An arginine at the end of a strand, just ahead of a two-glycine turn, marks this site on a DUF1508 domain-containing protein from Flavobacteriaceae. Beside it lie a helix and several nonpolar side chains, and the binder is a 72-residue helical miniprotein. All structures and effects on binding here are computed, not measured.

Target: MALFVISKQESGNYRFTFTLRKGNPVLTGISCREKPDCEAIIAAMKEHIGLFTVTRKHTPSGRYFFRLSRGGLVLATSRKFTTLLRLSKAIENVTEQIAEAEILDFSGNEDVFAGSSR

Starting binder: RKSAEEIFEEMSEEEADEMIEKFYEFFLARRAAQGSGSGGISRGEAFIEYIMMSPEEQDQFMEDLLEWMESE

Co-folded model of the target and the binder:
Amino acid sequence: MALFVISKQESGNYRFTFTLRKGNPVLTGISCREKPDCEAIIAAMKEHIGLFTVTRKHTPSGRYFFRLSRGGLVLATSRKFTTLLRLSKAIENVTEQIAEAEILDFSGNEDVFAGSSR
Amino acid sequence: RKSAEEIFEEMSEEEADEMIEKFYEFFLARRAAQGSGSGGISRGEAFIEYIMMSPEEQDQFMEDLLEWMESE
């Protein structure tokens, strides 16, 4: 299952990652001071991915990545890829899978039920 | 011809955080001036409305926001 994961960083800010059904994390969202901003970006991507601008980048080291933006705001950045073919496939897969992704919110989970069993 | 995206890329993370905070304040002020009147819109709802604007409307909104921030 494709998946968004929301986490709280040491700074106190919130961030998400997005993982394709059969892959490693492919997108990292921008840092947000407020969790609702992070959630709004996820909802916008799930409902309106076709409105986002996909900008392909090439690094000096010969790798490729893409950014997702809307209205001048870059909202997520991809992992780096070694080839244009892999980059293009990742863009297609994100576009195809993002609407159906589940959302896991680990930012406020204070239940620690793992590992304290006797 | 410079886009808000180019300007945003030059900002530090702190400057970008400040712009995002001002985004919501400006959005509410602009909405009130247009006669919408409701102060009940959430930050998420405001962001979604911005996302749904046309590219021309978004460019104008961002130009206005930057001017508003500098005039303060």

Each round edits the parent, meaning the best binder so far.

## Round 1

F47H+Q58F changes binder Phe47, on helix 3, which lies against target Ala40, Ile41, Leu73 and Leu75, and Gln58, on helix 4, which touches target Gly71. The pair is predicted to weaken binding. No reliable bound structure emerges. Histidine may be too polar for that greasy patch, though Phe58 could also contribute.

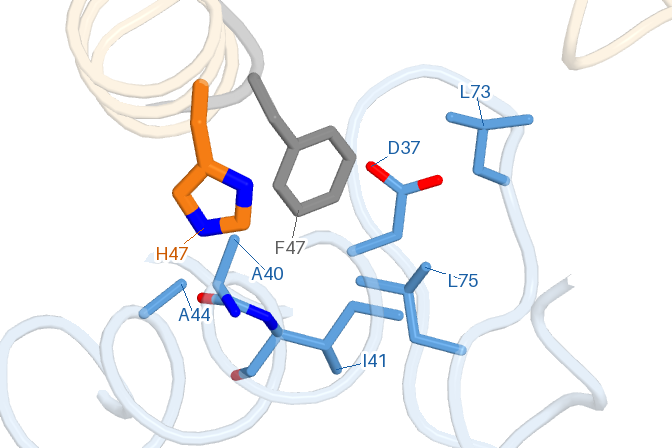
F47H overlaid on the parent's pose near target Ala40, Ile41, Leu73 and Leu75, with the old side chain gray, the new one orange and the target blue. The close-ups each come from a single predicted structure, whose polar contacts are dashed; some don't hold up in repeat predictions, and the text doesn't count them.

## Round 2

In I51Q+Q58Y, binder Gln58 changes along with Ile51, a helix 3 residue that contacts target Ala44 and Arg70 and makes a backbone hydrogen bond to the latter. Predicted binding is weaker. The binder's placement is uncertain; a polar amide replacing nonpolar packing, or a ring crowding the turn, could explain it.

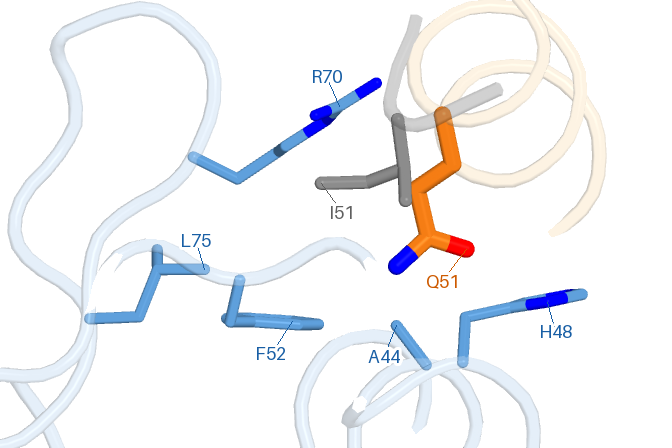
I51Q overlaid on the parent's pose near target Ala44, Arg70 and Leu75.

## Round 3

E21D+F47E shortens binder Glu21, the helix 2 salt-bridge partner of target Arg33, and takes Phe47's ring off the nonpolar patch. The result is a predicted loss. No pose is trustworthy, but the likelier culprit is Glu47, since burying a charge among leucines is costly.

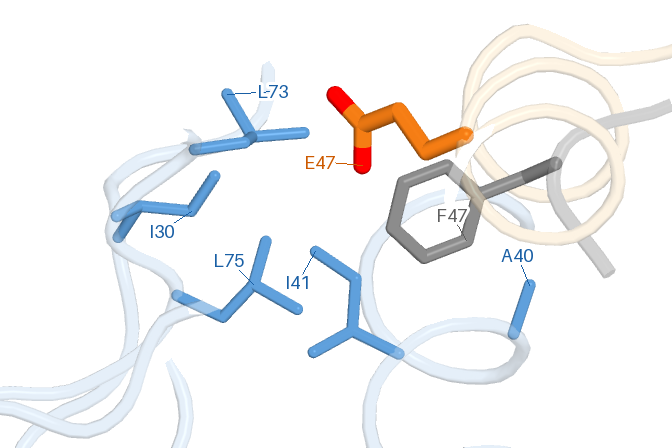
F47E with target Ile30, Ala40, Ile41, Leu73 and Leu75.

## Round 4

E21R+I48V reverses the binder charge facing target Arg33 and trims Ile48, which has no consistent contact. This is predicted to be tolerated, and the parent stays. Arg21 rests against Arg33 despite their like charges, Val48 grazes target Ala44 and His48, and binder Phe47 leaves Ala40. The salt bridge seems dispensable here, perhaps because Glu21 also sits near the target's negative Glu34.

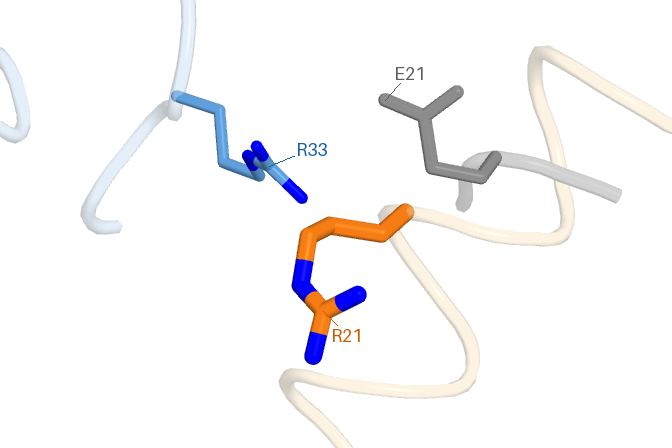
E21R beside target Arg33.

## Round 5

F8E+I51P replaces binder Phe8, on helix 1 against target Leu73, and Ile51, against target Ala44 and Arg70. The combination is predicted to be damaging. The model cannot settle on a complex. Either edit is a plausible cause: glutamate puts charge beside a leucine, and proline can distort a helix.

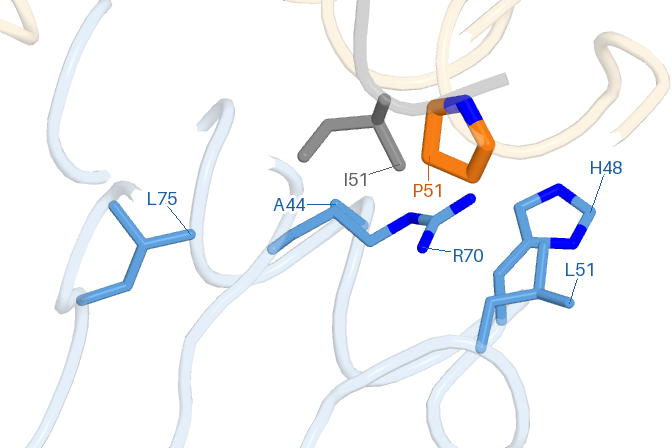
I51P among target Ala44, His48, Leu51, Arg70 and Leu75.

## Round 6

A4H+Y50L alters binder Ala4, which skims target Gly72, and Tyr50, which covers target Gly71 and hydrogen bonds to its backbone. Predicted binding weakens. There is no dependable pose to inspect, but leucine lacks the hydroxyl for that bond, and histidine may crowd the turn.

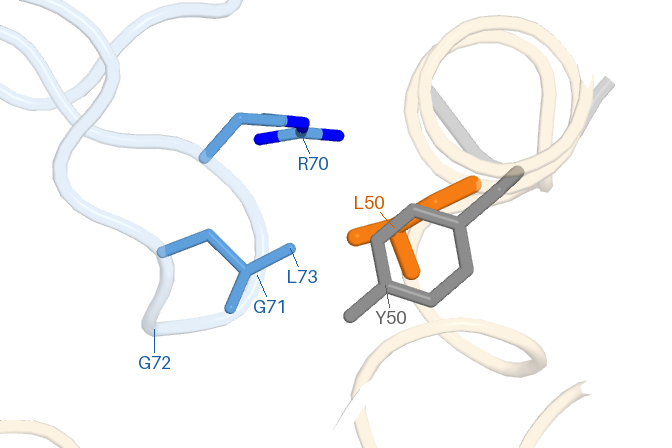
Y50L near target Arg70, Gly71, Gly72 and Leu73.

## Round 7

G44N+I51V adds a side chain at binder Gly44, just touching target Ala40, and shortens Ile51 beside target Ala44 and Arg70. A predicted loss follows, with no convincing pose. Valine is still nonpolar, so either exact fit matters at 51 or asparagine lacks room at 44.

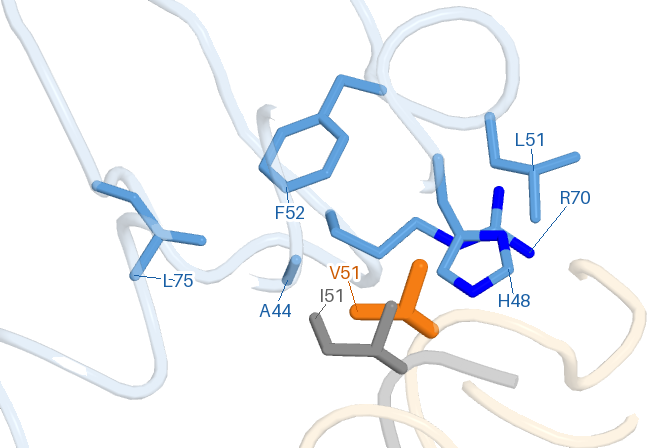
I51V among target Ala44, Phe52, Arg70 and Leu75.

## Round 8

I51E+M62Q puts an acid at binder Ile51's spot by target Ala44 and Arg70, and changes Met62, on helix 4 without a stable contact. These edits are predicted to weaken binding. The docking is unresolved. Glutamate next to arginine sounds attractive, but it probably cannot replace isoleucine's packing.

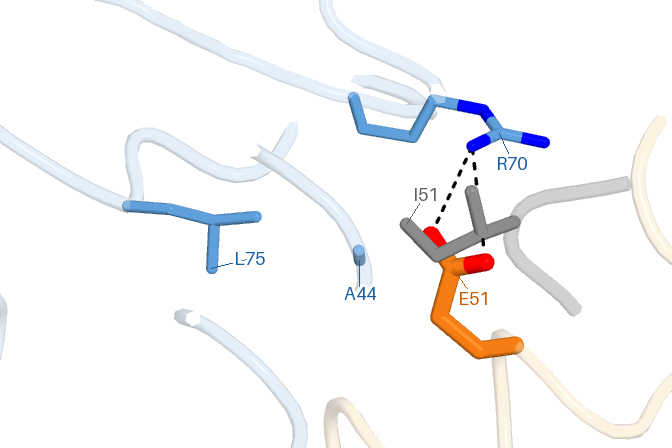
I51E with target Ala44, Arg70 and Leu75.

## Round 9

A4S+I51E pairs the same Ile51 replacement with a small change at binder Ala4, on the fringe of target Gly72. Predicted binding is again weaker and the pose uncertain. Seeing this with a different companion edit points toward Glu51.

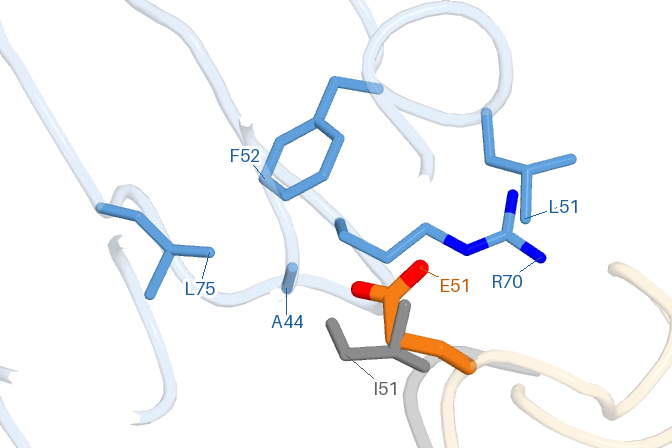
I51E overlaid on the parent's pose near target Ala44, Arg70 and Leu75.

## Round 10

I51E+M52S changes binder Ile51 and its neighbor Met52, which leans on target His48 and Leu51. This is predicted to be damaging too, and yields no credible complex. Both edits strip nonpolar surface from the end of helix 3, but the recurring Glu51 prevents a verdict on Ser52.

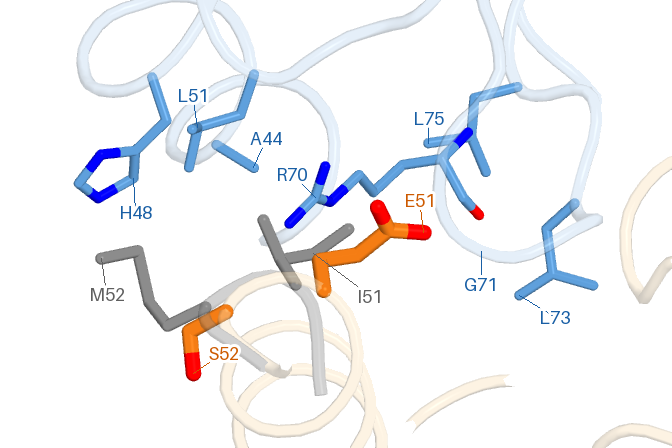
I51E+M52S overlaid on the parent's pose near target Ala44, His48, Leu51 and Arg70.

## Round 11

A16I+R43M enlarges binder Ala16, on helix 2 with no lasting contact, and replaces Arg43, the helix 3 salt-bridge partner of target Asp37. The predicted gain is large, and this becomes the parent.

The binder shifts position. Ile16 reaches target Val74, and Met43 lies along target Cys32, Arg33 and Asp37. Binder Glu9 and Met11 gain backbone hydrogen bonds to target Lys57 and Arg67, respectively, while Asp17 forms a salt bridge with target Arg15. Binder Glu21 stops packing against Arg33 and moves away from Glu34, and Phe47 leaves Ala40. Added nonpolar contact plausibly favors a pose that engages more of the target's sheet, though neither edit is tested alone.

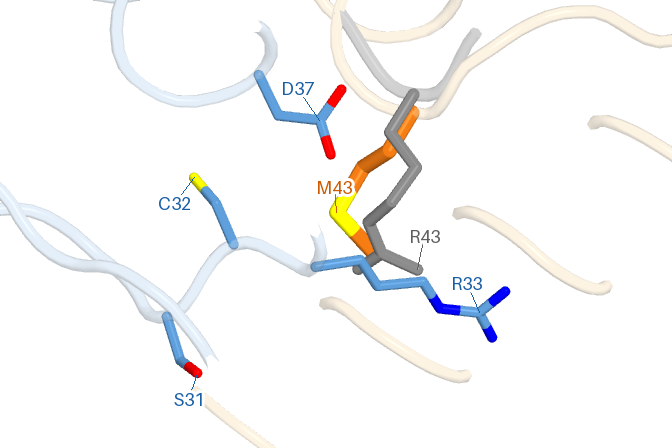
R43M by target Cys32, Arg33 and Asp37, with the old binder overlaid on the new pose.

## Round 12

E5I+Q58N+E72Q changes binder Gln58, now against target Arg70 and Gly71, plus Glu5 on helix 1 and the terminal Glu72, neither in regular contact. The trio is predicted to strengthen binding greatly and is carried forward.

Ile5 covers target Gly71 and Gly72, Asn58 hydrogen bonds to Arg70 while still touching Gly71, and binder Ile51 picks up target Phe52. Gln72 stays unengaged. Glycines leave the backbone exposed, so a close-fitting nonpolar side chain and a short amide probably suit this turn, but their shares cannot be separated.

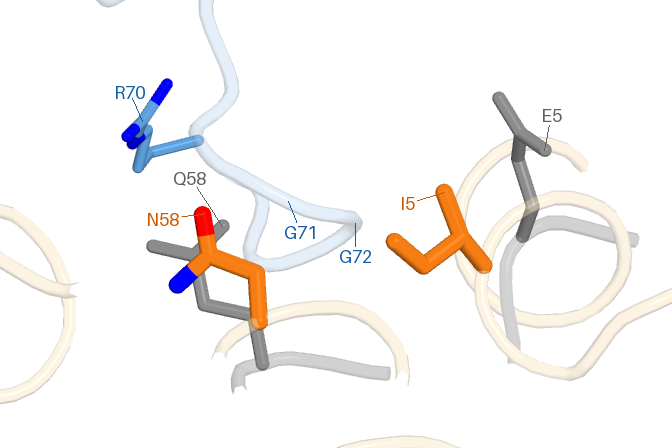
Q58N and E5I around target Arg70, Gly71 and Gly72.

## Round 13

F47E+P55L replaces binder Phe47, now against target Ile30, Ile41 and Leu73, and Pro55, on helix 4 brushing target Arg70. Predicted binding is far weaker. No reliable pose remains. As in round 3, charge in the nonpolar patch is the likely problem, although losing the proline may add to it.

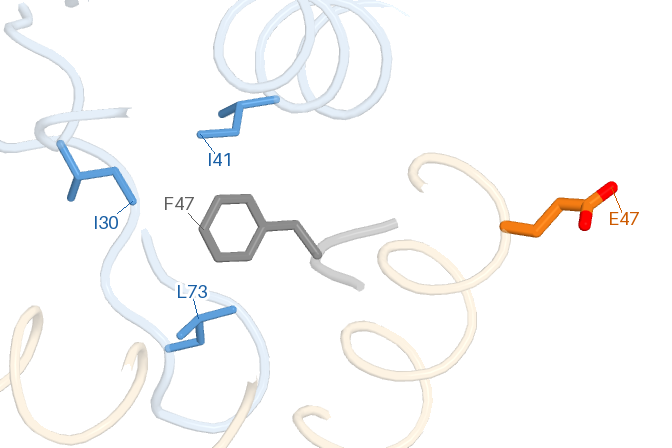
F47E overlaid on the parent's pose near target Ile30, Ile41 and Leu73.

## Round 14

E10P+F23Y edits binder Glu10, in light contact with target Lys57 and Arg67, and Phe23, on helix 2 against target Leu73. The outcome is a large predicted loss.

Tyr23 keeps the Leu73 contact, while Pro10 makes none that persists. Binder Glu9 gains a salt bridge to Lys57, but Ile5 leaves the glycine turn and Glu13 loses its salt bridge to Arg67. Proline may displace helix 1, though the added hydroxyl is not ruled out.

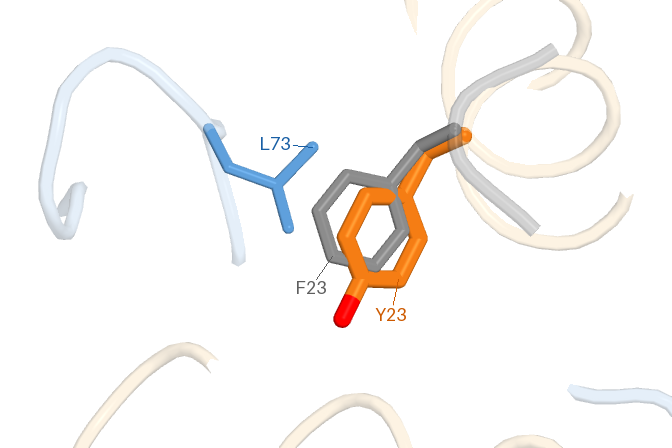
F23Y against target Leu73.

## Round 15

M11E+E21P changes binder Met11, a loop residue with a backbone hydrogen bond to target Arg67, and Glu21, salt-bridged to target Arg33. The pair is predicted to be severely damaging.

Neither replacement holds a contact, binder Ile5 again leaves the turn, and Glu9 loses its backbone bond to Arg67. Since Arg21 was tolerated in an earlier parent, proline disrupting helix 2 or glutamate unsettling the loop seems likelier than the missing salt bridge alone.

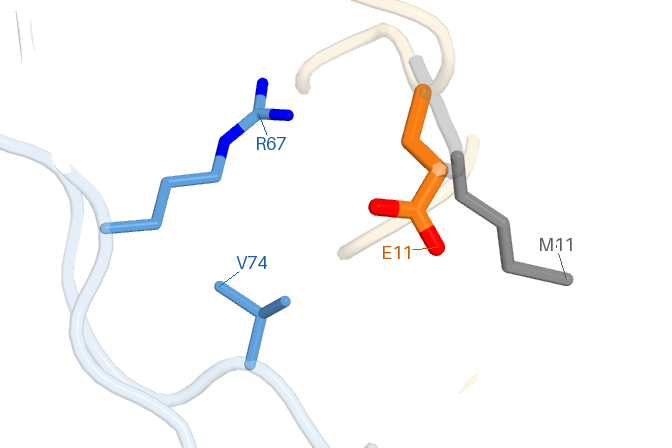
M11E near target Arg67 and Val74.

## Round 16

R30K+I48V swaps binder Arg30, on helix 2 without a regular target partner, and Ile48, now touching target Ala40. Predicted binding is essentially unchanged, so the parent stays. Lys30 remains unengaged and Val48 still reaches Ala40, suggesting that isoleucine's extra carbon adds little.

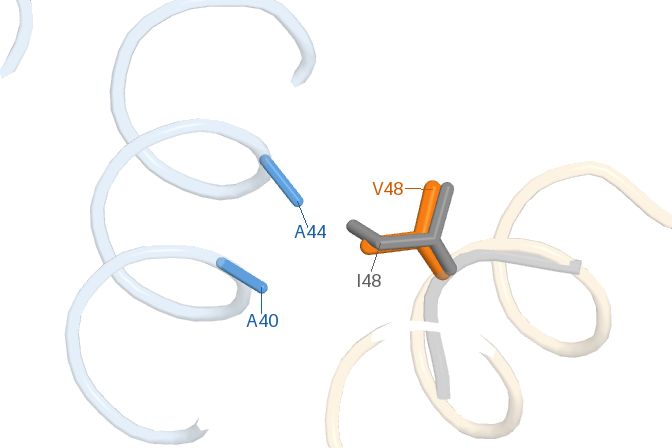
I48V beside target Ala40 and Ala44.

## Round 17

F47V+W68F shrinks binder Phe47, on target Ile30, Ile41 and Leu73, and Trp68, on helix 4 with no steady contact. Both together are predicted to be tolerated, and the parent is retained.

Val47 meets target Leu73 and Leu75, while Phe68 stays off the interface. Binder Ile16 gains target Arg67 and Met43 regains Cys32, but Ile51 loses target Phe52 and Leu75, and Met52 loses target Leu51. These changes may cancel, and position 47 apparently needs no ring.

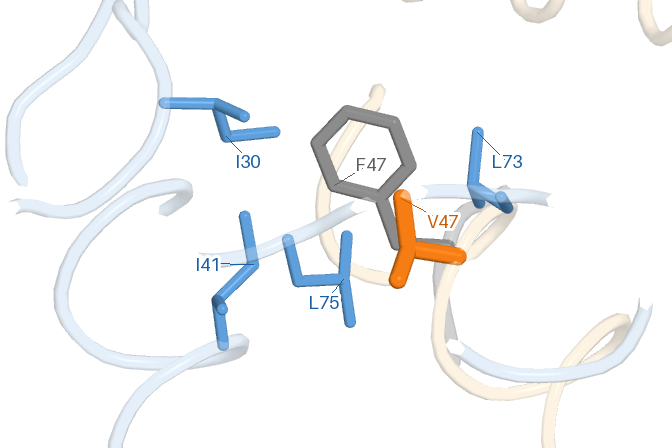
F47V among target Ile30, Ile41, Leu73 and Leu75.

## Round 18

F47I+M62A changes Phe47 on that same patch and shortens binder Met62, which now rests on target Leu73. This is predicted to be advantageous and becomes the parent.

Ile47 sits against target Ile41 and Leu75, Ala62 just reaches target Gly71, and binder Ile16 adds target Arg67. Isoleucine may fill the space better than either valine or phenylalanine, or removing methionine may relieve crowding.

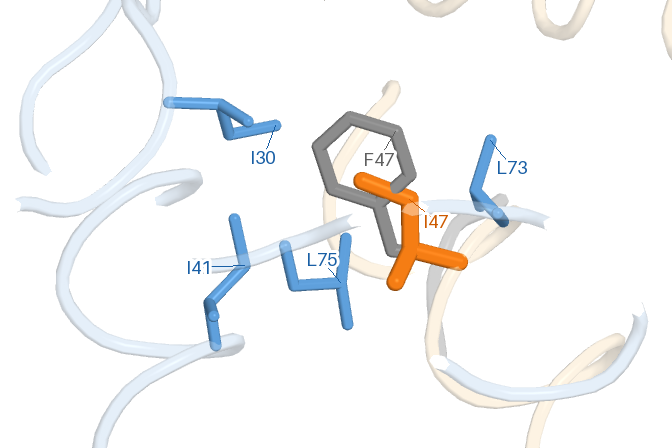
F47I among target Ile30, Ile41, Leu73 and Leu75.

## Round 19

I5F+E13Q replaces binder Ile5, over target Gly71 and Gly72, and Glu13, on helix 2 grazing target Arg67 and Thr77. The edits are predicted to weaken binding.

Phe5 has no sustained contact, and Gln13 only skims target Arg15, Gly29 and Thr77. Binder Glu9 gains a backbone bond to target Lys57 and Asp17 touches target Ser31, evidently without compensating. The ring may fit the turn poorly, and losing a negative charge near Arg67 could also matter.

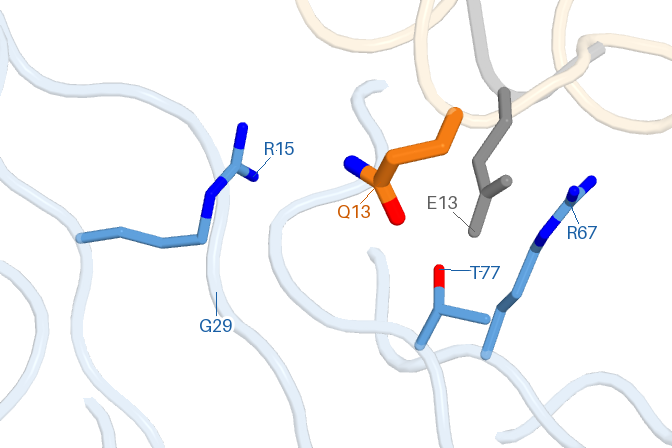
E13Q near target Arg15, Gly29, Arg67 and Thr77.

## What the predictions favor

The best design comes from round 18 and carries E5I+A16I+R43M+F47I+Q58N+M62A+E72Q. Its predicted binding is much stronger than the starting binder's, and its interface is modelled with confidence.

Final binder: RKSAIEIFEEMSEEEIDEMIEKFYEFFLARRAAQGSGSGGISMGEAIIEYIMMSPEENDQFAEDLLEWMESQ

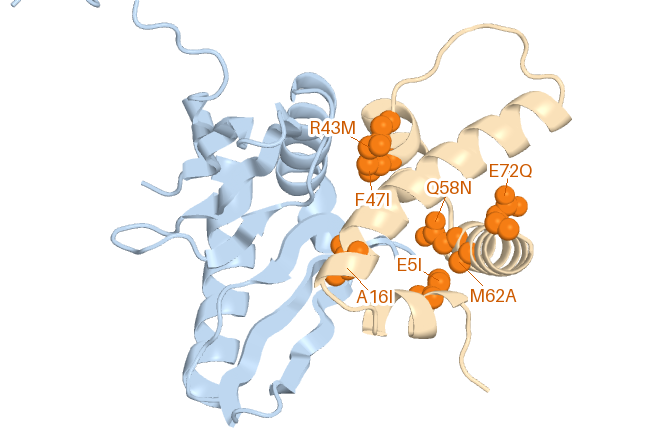
The final complex, with the target pale blue, the binder pale orange and side chains that differ from the start as orange spheres.

The predictions favor a nonpolar center on binder helix 3. Ile47 fits target Ile41 and Leu75, Ile51 fits target Phe52, Arg70 and Leu75, and Met52 covers target His48 and Leu51. Position 48 accepts isoleucine or valine. On helix 2, binder Ile16 covers target Val74 and Arg67, while Ile20 and Phe23 meet target Leu73.

The target's Arg70, Gly71 and Gly72 suit close packing combined with hydrogen bonds. Binder Ile5 and Phe8 supply packing, Tyr50 and Asn58 supply polar groups, and the backbone at 51 and 53 bonds to Arg70. Further out, the binder backbone at 9 and 11 holds target Arg67, and binder Asp17 and Glu21 pair with target Arg15 and Arg33.

The predictions disfavor polar or charged side chains at binder 47, every tested replacement of Ile51, rings at 5 or 58, and prolines at 10, 21 or 51. Each was tried alongside another edit, so the recurring patterns at 47 and 51 are the firmest guidance.